The target is a MarR family winged helix-turn-helix transcriptional regulator from Altererythrobacter.

Target sequence: MKAGADNIPRKTRLRLGSLIHDVSRLRRTVADRAMREYEITWAQGWMLLHLDNHEGEMRQVDLAVILDIGTVALGTQIDRLEERGLVERRADPGDRRSKHLFLTQAGEQKLAEILPAALELDGMMTEGFSAEELAETAAVLQRMKDRLVELDDGQRGS

Starting minibinder sequence: MSEEEKERFEKDAKALREVLKNWEEFSIRVLVRAAYLFAQKHNVDEELVEKFLEKYKKAVKKGDKDEVDKIVDEFFKEVEKEKEKKQ

In silico complex, binder last:
């Protein structure tokens, strides 16, 4: 009977879940603190990066899908960024009710200012780990993500 | 150059090197701005930066990761030489 073997995998699984939560939460907290110097939140920085990756063809609703947040919550954040001159809404040429979101020159400048600090932070978090350790960890996390996507689809009756 | 300025330069240079080597994650417009921001902050010769960017943009457009890495490393070697001469 392998009661002890069952306990070992179960204990490891519980610890893994708590570590995923803690690493994600602490990474965001540390990033927000580092971003304070630049007068931007970590979430706002993410929005600027996604806009930069989508060269002005990103509708507000599409960004909400990518960020997995409600359209109202995104609209509020975009309002704040627009008030600061970092982003701009423009009407969609093919659908006047749809808004395209663009980085302004100030938004590009802000993103350029924060990128070195953001990458340095991730570098500090992973310092001392081998390339193999990081690759194996990423692969396992990717498989867990894919599994959770499948479970989510199944719960919806897909 | 003071001890504090040297430490800040080395920290900023290390960070910018990582940004430039992760070029696939950013637009070329943002990468160019990051290089000029660094040059302005640390008084790097604009001609050195412009020569670097000319080679850098071509390598990025070709998607040649090894060439990009070499060009970025060469740029920082030249910047460090320039800083040592001014001391």

All structures and binding outcomes here are computed predictions, and none has been measured.

## Step 1: Arg33 to Glu, Ala34 to Val

The binder's Arg33 forms a salt bridge with target Glu108 and a hydrogen bond to target Gln109, while its Ala34 grazes target Ala112. With Arg33 to Glu and Ala34 to Val, the binder is predicted to underperform the starting design by a wide margin.

Both new side chains rest on target Ala112, but the salt bridge and hydrogen bond disappear. An added negative charge near target Glu108 may be the problem, though neither change is tested alone.

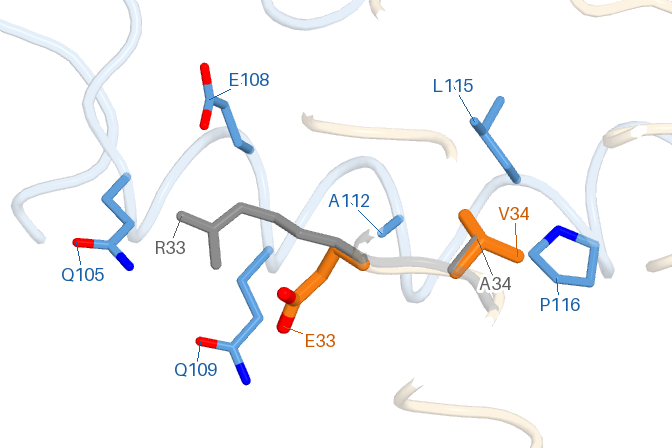
Arg33 to Glu and Ala34 to Val, with old side chains gray, new ones orange, and target residues including Glu108, Gln109 and Ala112 blue. The close-ups each come from a single predicted structure, whose polar contacts are dashed; the discussion ignores those that don't recur across predictions.

## Step 2: Val19 to Asn

On the binder's first helix, Val19 nestles against target Leu115, Pro116 and Leu119. The Asn variant is predicted to be strongly affinity-lowering.

No reliable bound arrangement emerges. This greasy patch probably offers a polar amide nothing to replace its hydrogen bonds with water.

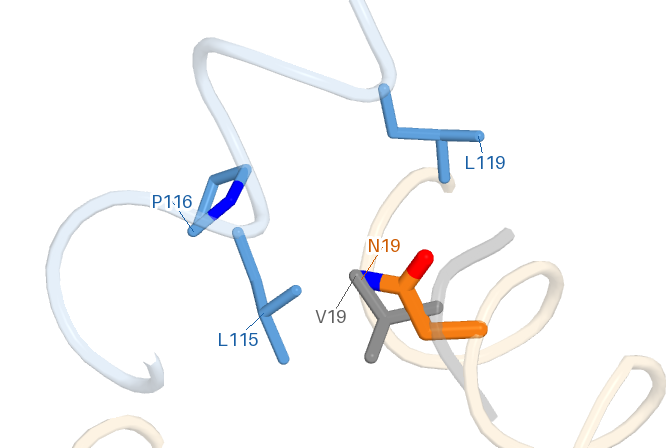
Val19 to Asn beside target Leu115, Pro116 and Leu119.

## Step 3: Ser27 to Glu

The binder's loop residue Ser27 hydrogen-bonds to target Asp52 through both backbone and side chain. Consider Ser27 to Glu, which worsens predicted binding sharply.

The binder's placement becomes uncertain. A likely reason is that Glu puts a longer, negative side chain against an acidic partner.

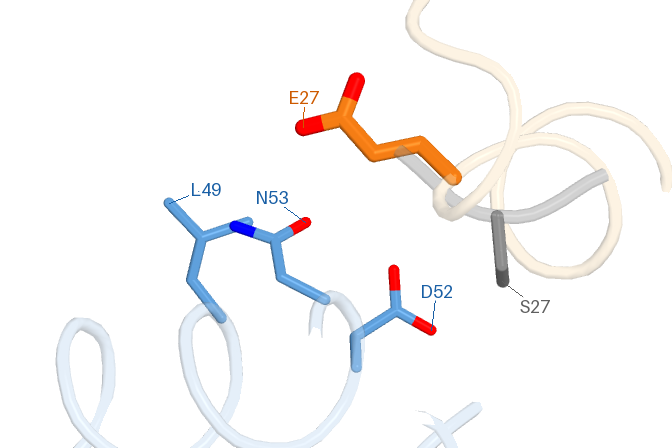
Ser27 to Glu, overlaid on the earlier design's pose, with target Leu49, Asp52 and Asn53.

## Step 4: Arg29 to Trp

From the binder's second helix, Arg29 makes salt bridges to target Asp52 and Glu108. Once it becomes Trp, binding is expected to fall far below that of the best design so far.

The model finds no convincing complex, plausibly because a bulky, neutral ring cannot pair with these acids as Arg does.

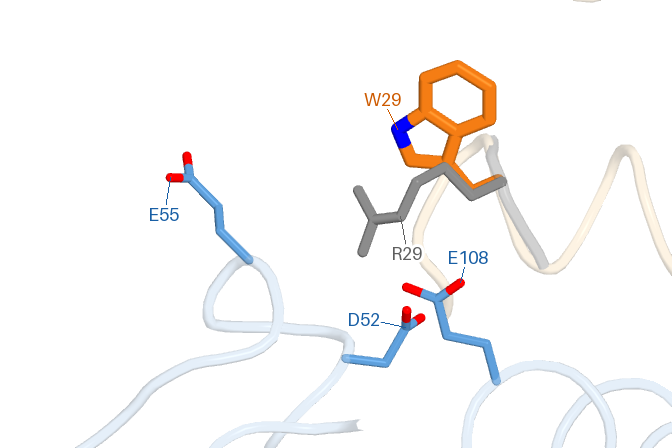
Arg29 to Trp near target Asp52, Glu55 and Glu108.

## Step 5: Ala15 to Gly

The binder's Ala15 sits against target Pro116. With Ala15 to Gly, the modelled binder should bind more avidly than the best design so far.

Gly only skims target Pro116 and Glu120, but elsewhere on the first helix, binder Arg8 gains a salt bridge to target Glu37. Removing the methyl group may let the helix settle differently. This change carries forward.

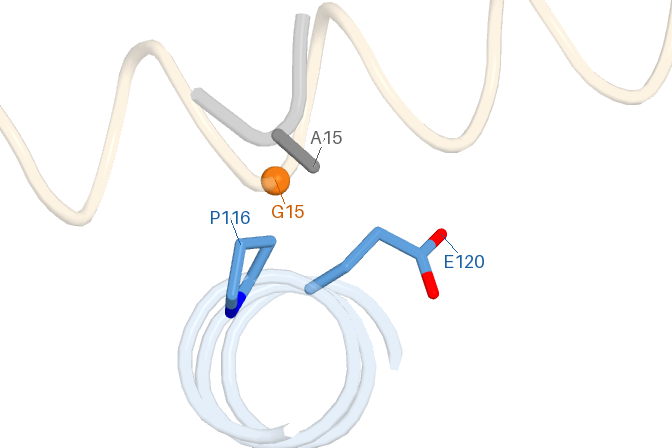
Ala15 to Gly beside target Pro116 and Glu120.

## Step 6: Glu18 to Ala, Leu37 to Ile

Binder Glu18 leans on target Leu119, and binder Leu37 on target Gln109, Ala112 and Glu113. The binder with Glu18 to Ala and Leu37 to Ile is predicted to outbind the best design so far.

The new residues keep the same partners, so contacts alone don't explain the gain. Helix-friendly Ala may suit a hydrophobic neighbor better than Glu does, but either change could be responsible. Both carry forward.

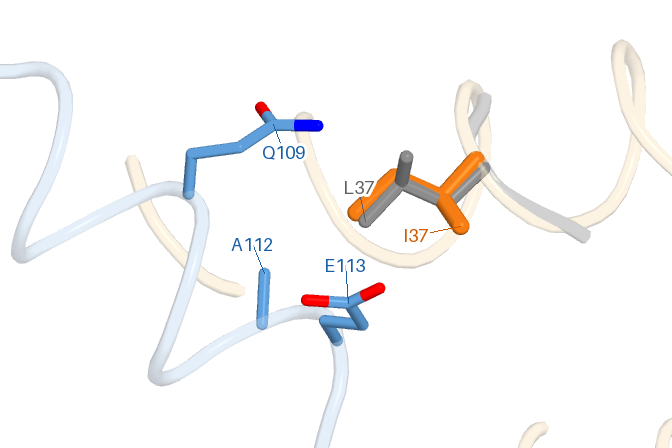
Leu37 to Ile against target Gln109, Ala112 and Glu113.

## Step 7: Glu25 to Asp

In the binder's loop, Glu25 brushes target Leu49 and Asn53. The Asp variant is computed to be affinity-preserving.

The shorter acid touches those residues just as lightly, suggesting that its length matters little. Glu stays.

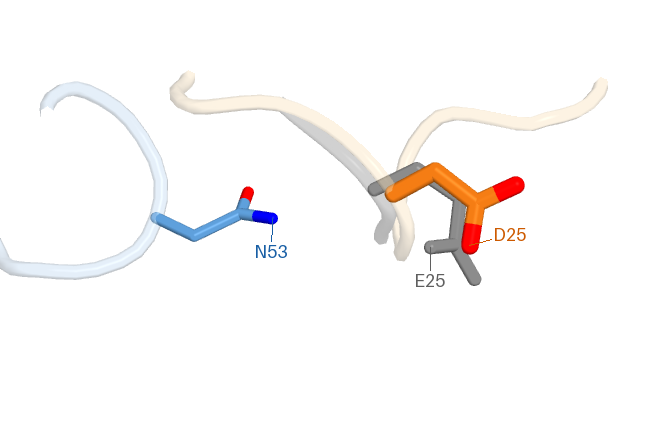
Glu25 to Asp near target Asn53.

## Step 8: Leu16 to Phe

The binder's Leu16 hardly reaches target Pro116. Consider Leu16 to Phe, which leaves predicted binding about the same.

The ring also stays at the fringe of the interface, so its extra bulk apparently adds little. The change is not kept.

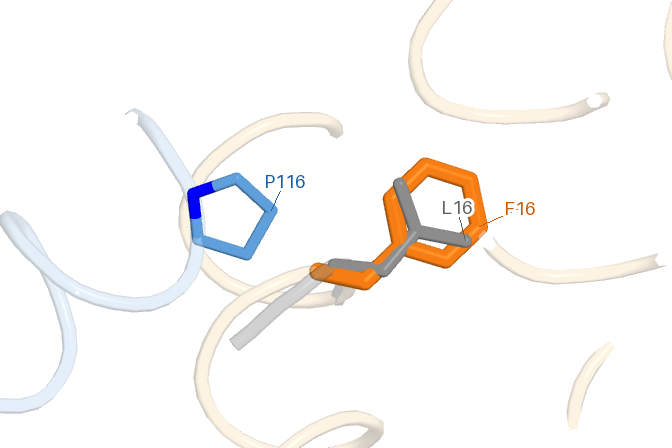
Leu16 to Phe near target Pro116.

## Step 9: Glu25 to Leu, Arg33 to Asn

Binder Glu25 grazes target Leu49 and Asn53, while binder Arg33 bonds with target Glu108 and Gln109. Once they become Leu and Asn respectively, binding is expected to decrease relative to the best design so far.

Leu remains peripheral, and Asn scarcely reaches target Glu108, Gln109 or Ala112. Losing arginine's bonds without replacement packing is the likelier cause, although the changes aren't separated.

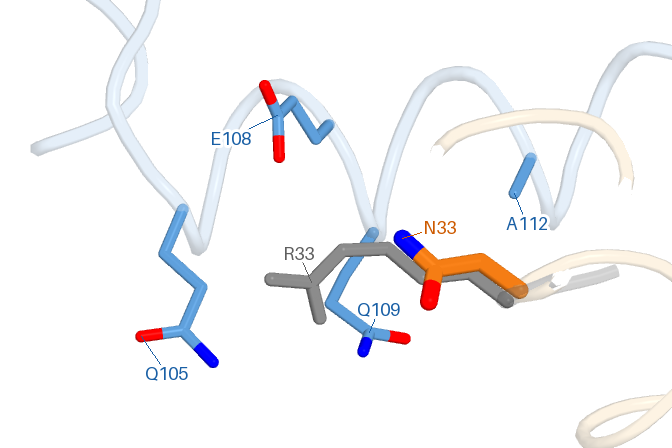
Arg33 to Asn with target Gln105, Glu108, Gln109 and Ala112.

## Step 10: Leu16 to Gly

Binder Leu16 has only glancing contact with target Pro116. With Leu16 to Gly, the binder is expected to bind far less avidly than the best design so far.

No dependable complex is predicted, which so faint a contact cannot explain. Since Phe is tolerated, a sizable side chain here may support the binder's own fold. Another Gly beside binder Gly15 could also loosen the helix.

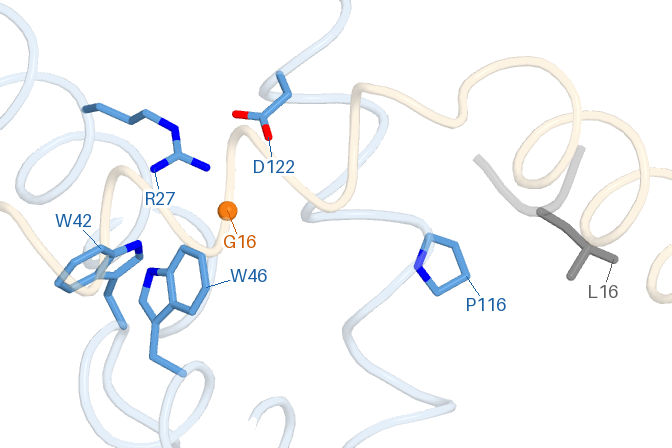
Leu16 to Gly, overlaid on the earlier design's pose, with target residues including Trp42, Trp46 and Pro116.

## Step 11: Glu25 to His, Arg29 to Val

Binder Glu25 skims target Leu49 and Asn53, and binder Arg29 now forms salt bridges with target Glu55 and Glu108. With Glu25 to His and Arg29 to Val, the binder is predicted to underperform the best design so far.

His gains a backbone hydrogen bond to target Asn53, while Val barely reaches target Glu108. The lost salt bridges probably outweigh the new bond, though neither change is isolated.

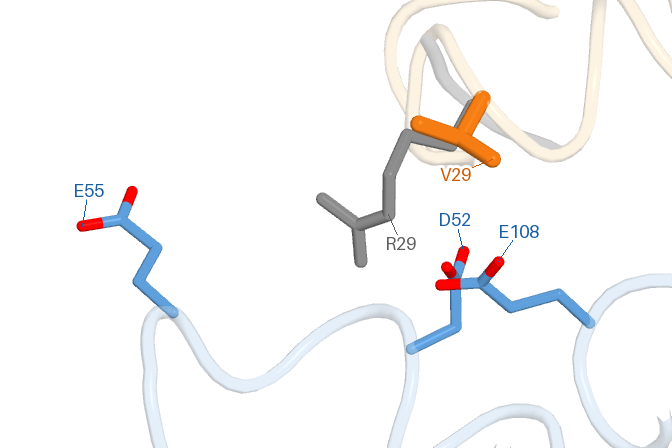
Arg29 to Val near target Asp52, Glu55 and Glu108.

## Step 12: Arg33 to Ile, Glu47 to Lys

Binder Arg33 engages target Glu108 and Gln109, whereas Glu47, on the binder's third helix, has no lasting target contact. The variant combining Arg33 to Ile and Glu47 to Lys is predicted to preserve affinity.

Ile lies against target Glu108, Gln109 and Ala112, and Lys finds no steady partner. Packing may substitute for the salt bridge, although a longer-range charge effect from Lys is possible. Neither change is kept.

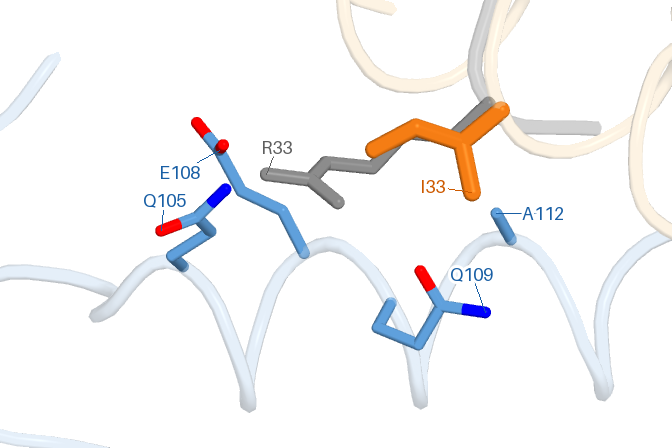
Arg33 to Ile with target Gln105, Glu108, Gln109 and Ala112.

## Step 13: Lys11 to Arg

The binder's Lys11 rests against target Glu120. Consider Lys11 to Arg, which has little effect on computed binding.

Arg keeps that contact, so either long, positive side chain seems to serve. Lys stays.

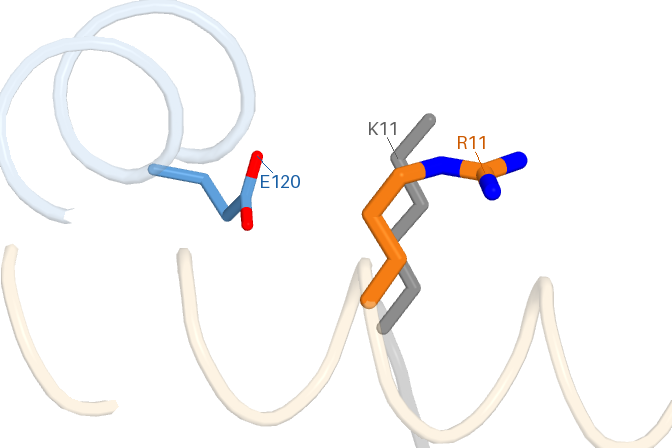
Lys11 to Arg beside target Glu120.

## Step 14: Ser27 to Asn, Arg29 to Tyr

Binder Ser27 hydrogen-bonds to target Asp52, and binder Arg29 pairs with target Glu55 and Glu108. Once they become Asn and Tyr respectively, binding is expected to drop steeply from the best design so far.

The binder cannot be placed reliably. Disturbing neighboring polar anchors together may leave too little to hold this acidic region.

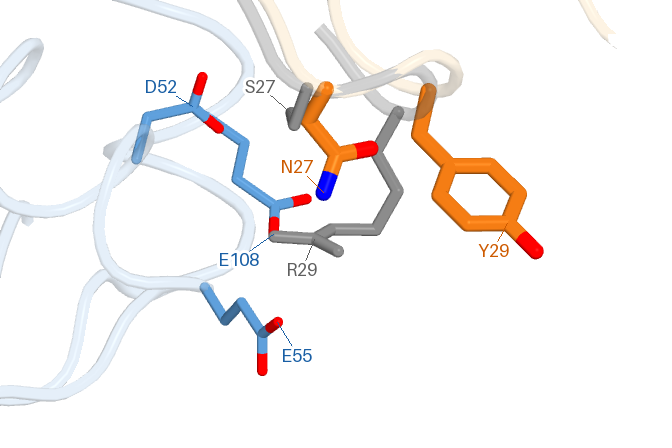
Ser27 to Asn and Arg29 to Tyr near target Asp52, Glu55 and Glu108.

## Step 15: Gly15 to Glu, Leu16 to Ile

The binder's Gly15 and Leu16 both brush target Pro116, and the Gly also grazes target Glu120. With Gly15 to Glu and Leu16 to Ile, the modelled binder should bind less avidly than the best design so far.

The new Glu presses against target Pro116 and Glu120, bringing like charges together, and binder Lys11 and Ala18 lose their packing. Repulsion or crowding may shift the helix, though Ile could contribute.

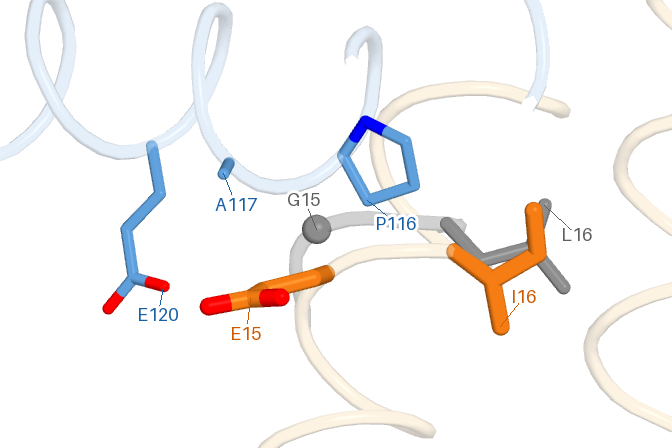
Gly15 to Glu and Leu16 to Ile beside target Pro116, Ala117 and Glu120.

## Step 16: Ala18 to Phe

Binder Ala18 touches target Leu119. The binder with Ala18 to Phe is predicted to underperform the best design so far.

Phe meets the same leucine, so the contacts offer no clear explanation. There may be too little room for a ring.

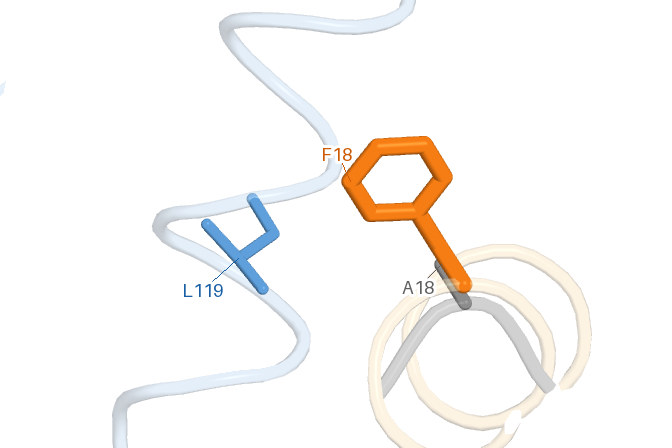
Ala18 to Phe against target Leu119.

## Step 17: Arg8 to Lys

In the best design so far, binder Arg8 only grazes target Glu37. The Lys variant is modelled as affinity-preserving.

Lys makes similarly faint contact, suggesting that the salt bridge from step 5 is not a fixed anchor. Arg stays.

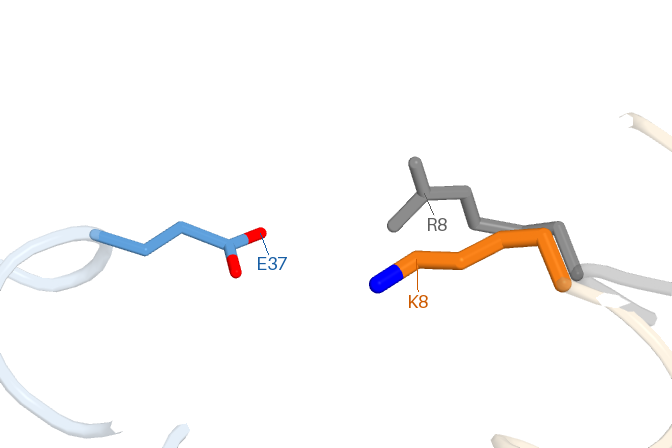
Arg8 to Lys near target Glu37.

## Step 18: Ser27 to Asn

Binder Ser27 holds target Asp52 through its backbone and hydroxyl. Consider Ser27 to Asn alone, which worsens predicted binding.

The backbone hydrogen bond survives, but the side-chain bond is lost. Binder Arg29 and Val30 also lose packing against target Glu108 and Asp52 respectively, although binder Arg33 gains contact with target Ala112. Serine's short hydroxyl seems to fit where Asn and Glu do not.

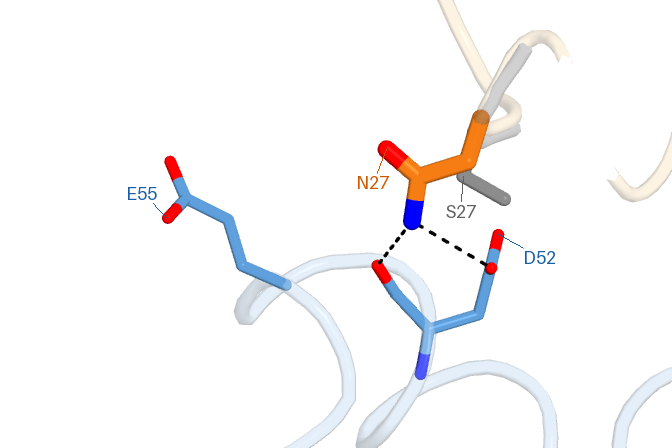
Ser27 to Asn near target Asp52 and Glu55.

## What this target wants

The best design overall carries Ala15 to Gly, Glu18 to Ala and Leu37 to Ile. Its interface is confidently modelled, and it is predicted to bind far better than the start.

Final sequence: MSEEEKERFEKDAKGLRAVLKNWEEFSIRVLVRAAYIFAQKHNVDEELVEKFLEKYKKAVKKGDKDEVDKIVDEFFKEVEKEKEKKQ

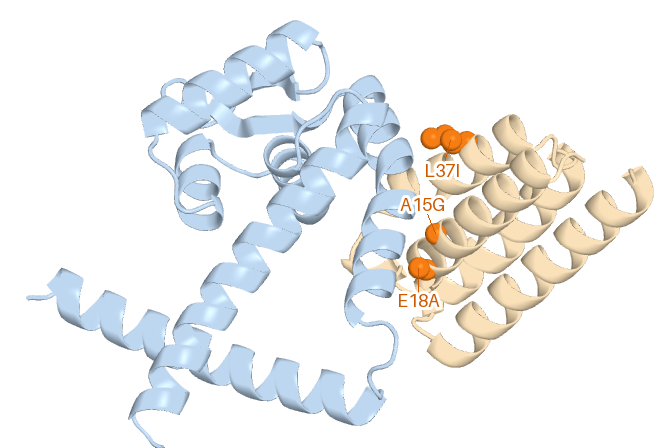
The final complex, with the target pale blue, the binder pale orange, and side chains that differ from the start as orange spheres.

The predictions favor a hydrophobic center flanked by polar anchors. Binder Val19 and Phe26 together cover target Leu49, Leu115, Pro116 and Leu119, while binder Val30 and Ile37 extend the packing around target Ala112. For the target's acidic Asp52, Glu55 and Glu108, the favored binder partners are Ser27 and Arg29. Binder position 33 appears to need either arginine's bonds or packing like that of Ile.

On the binder's first helix, the predictions favor small residues at 15 and 18 and a large hydrophobic one at 16. Conservative swaps at binder positions 8, 11 and 25 make little predicted difference. The changes to avoid are a polar residue at binder position 19, Gly at 16, losing Arg29, and new negative charges facing the target's acids.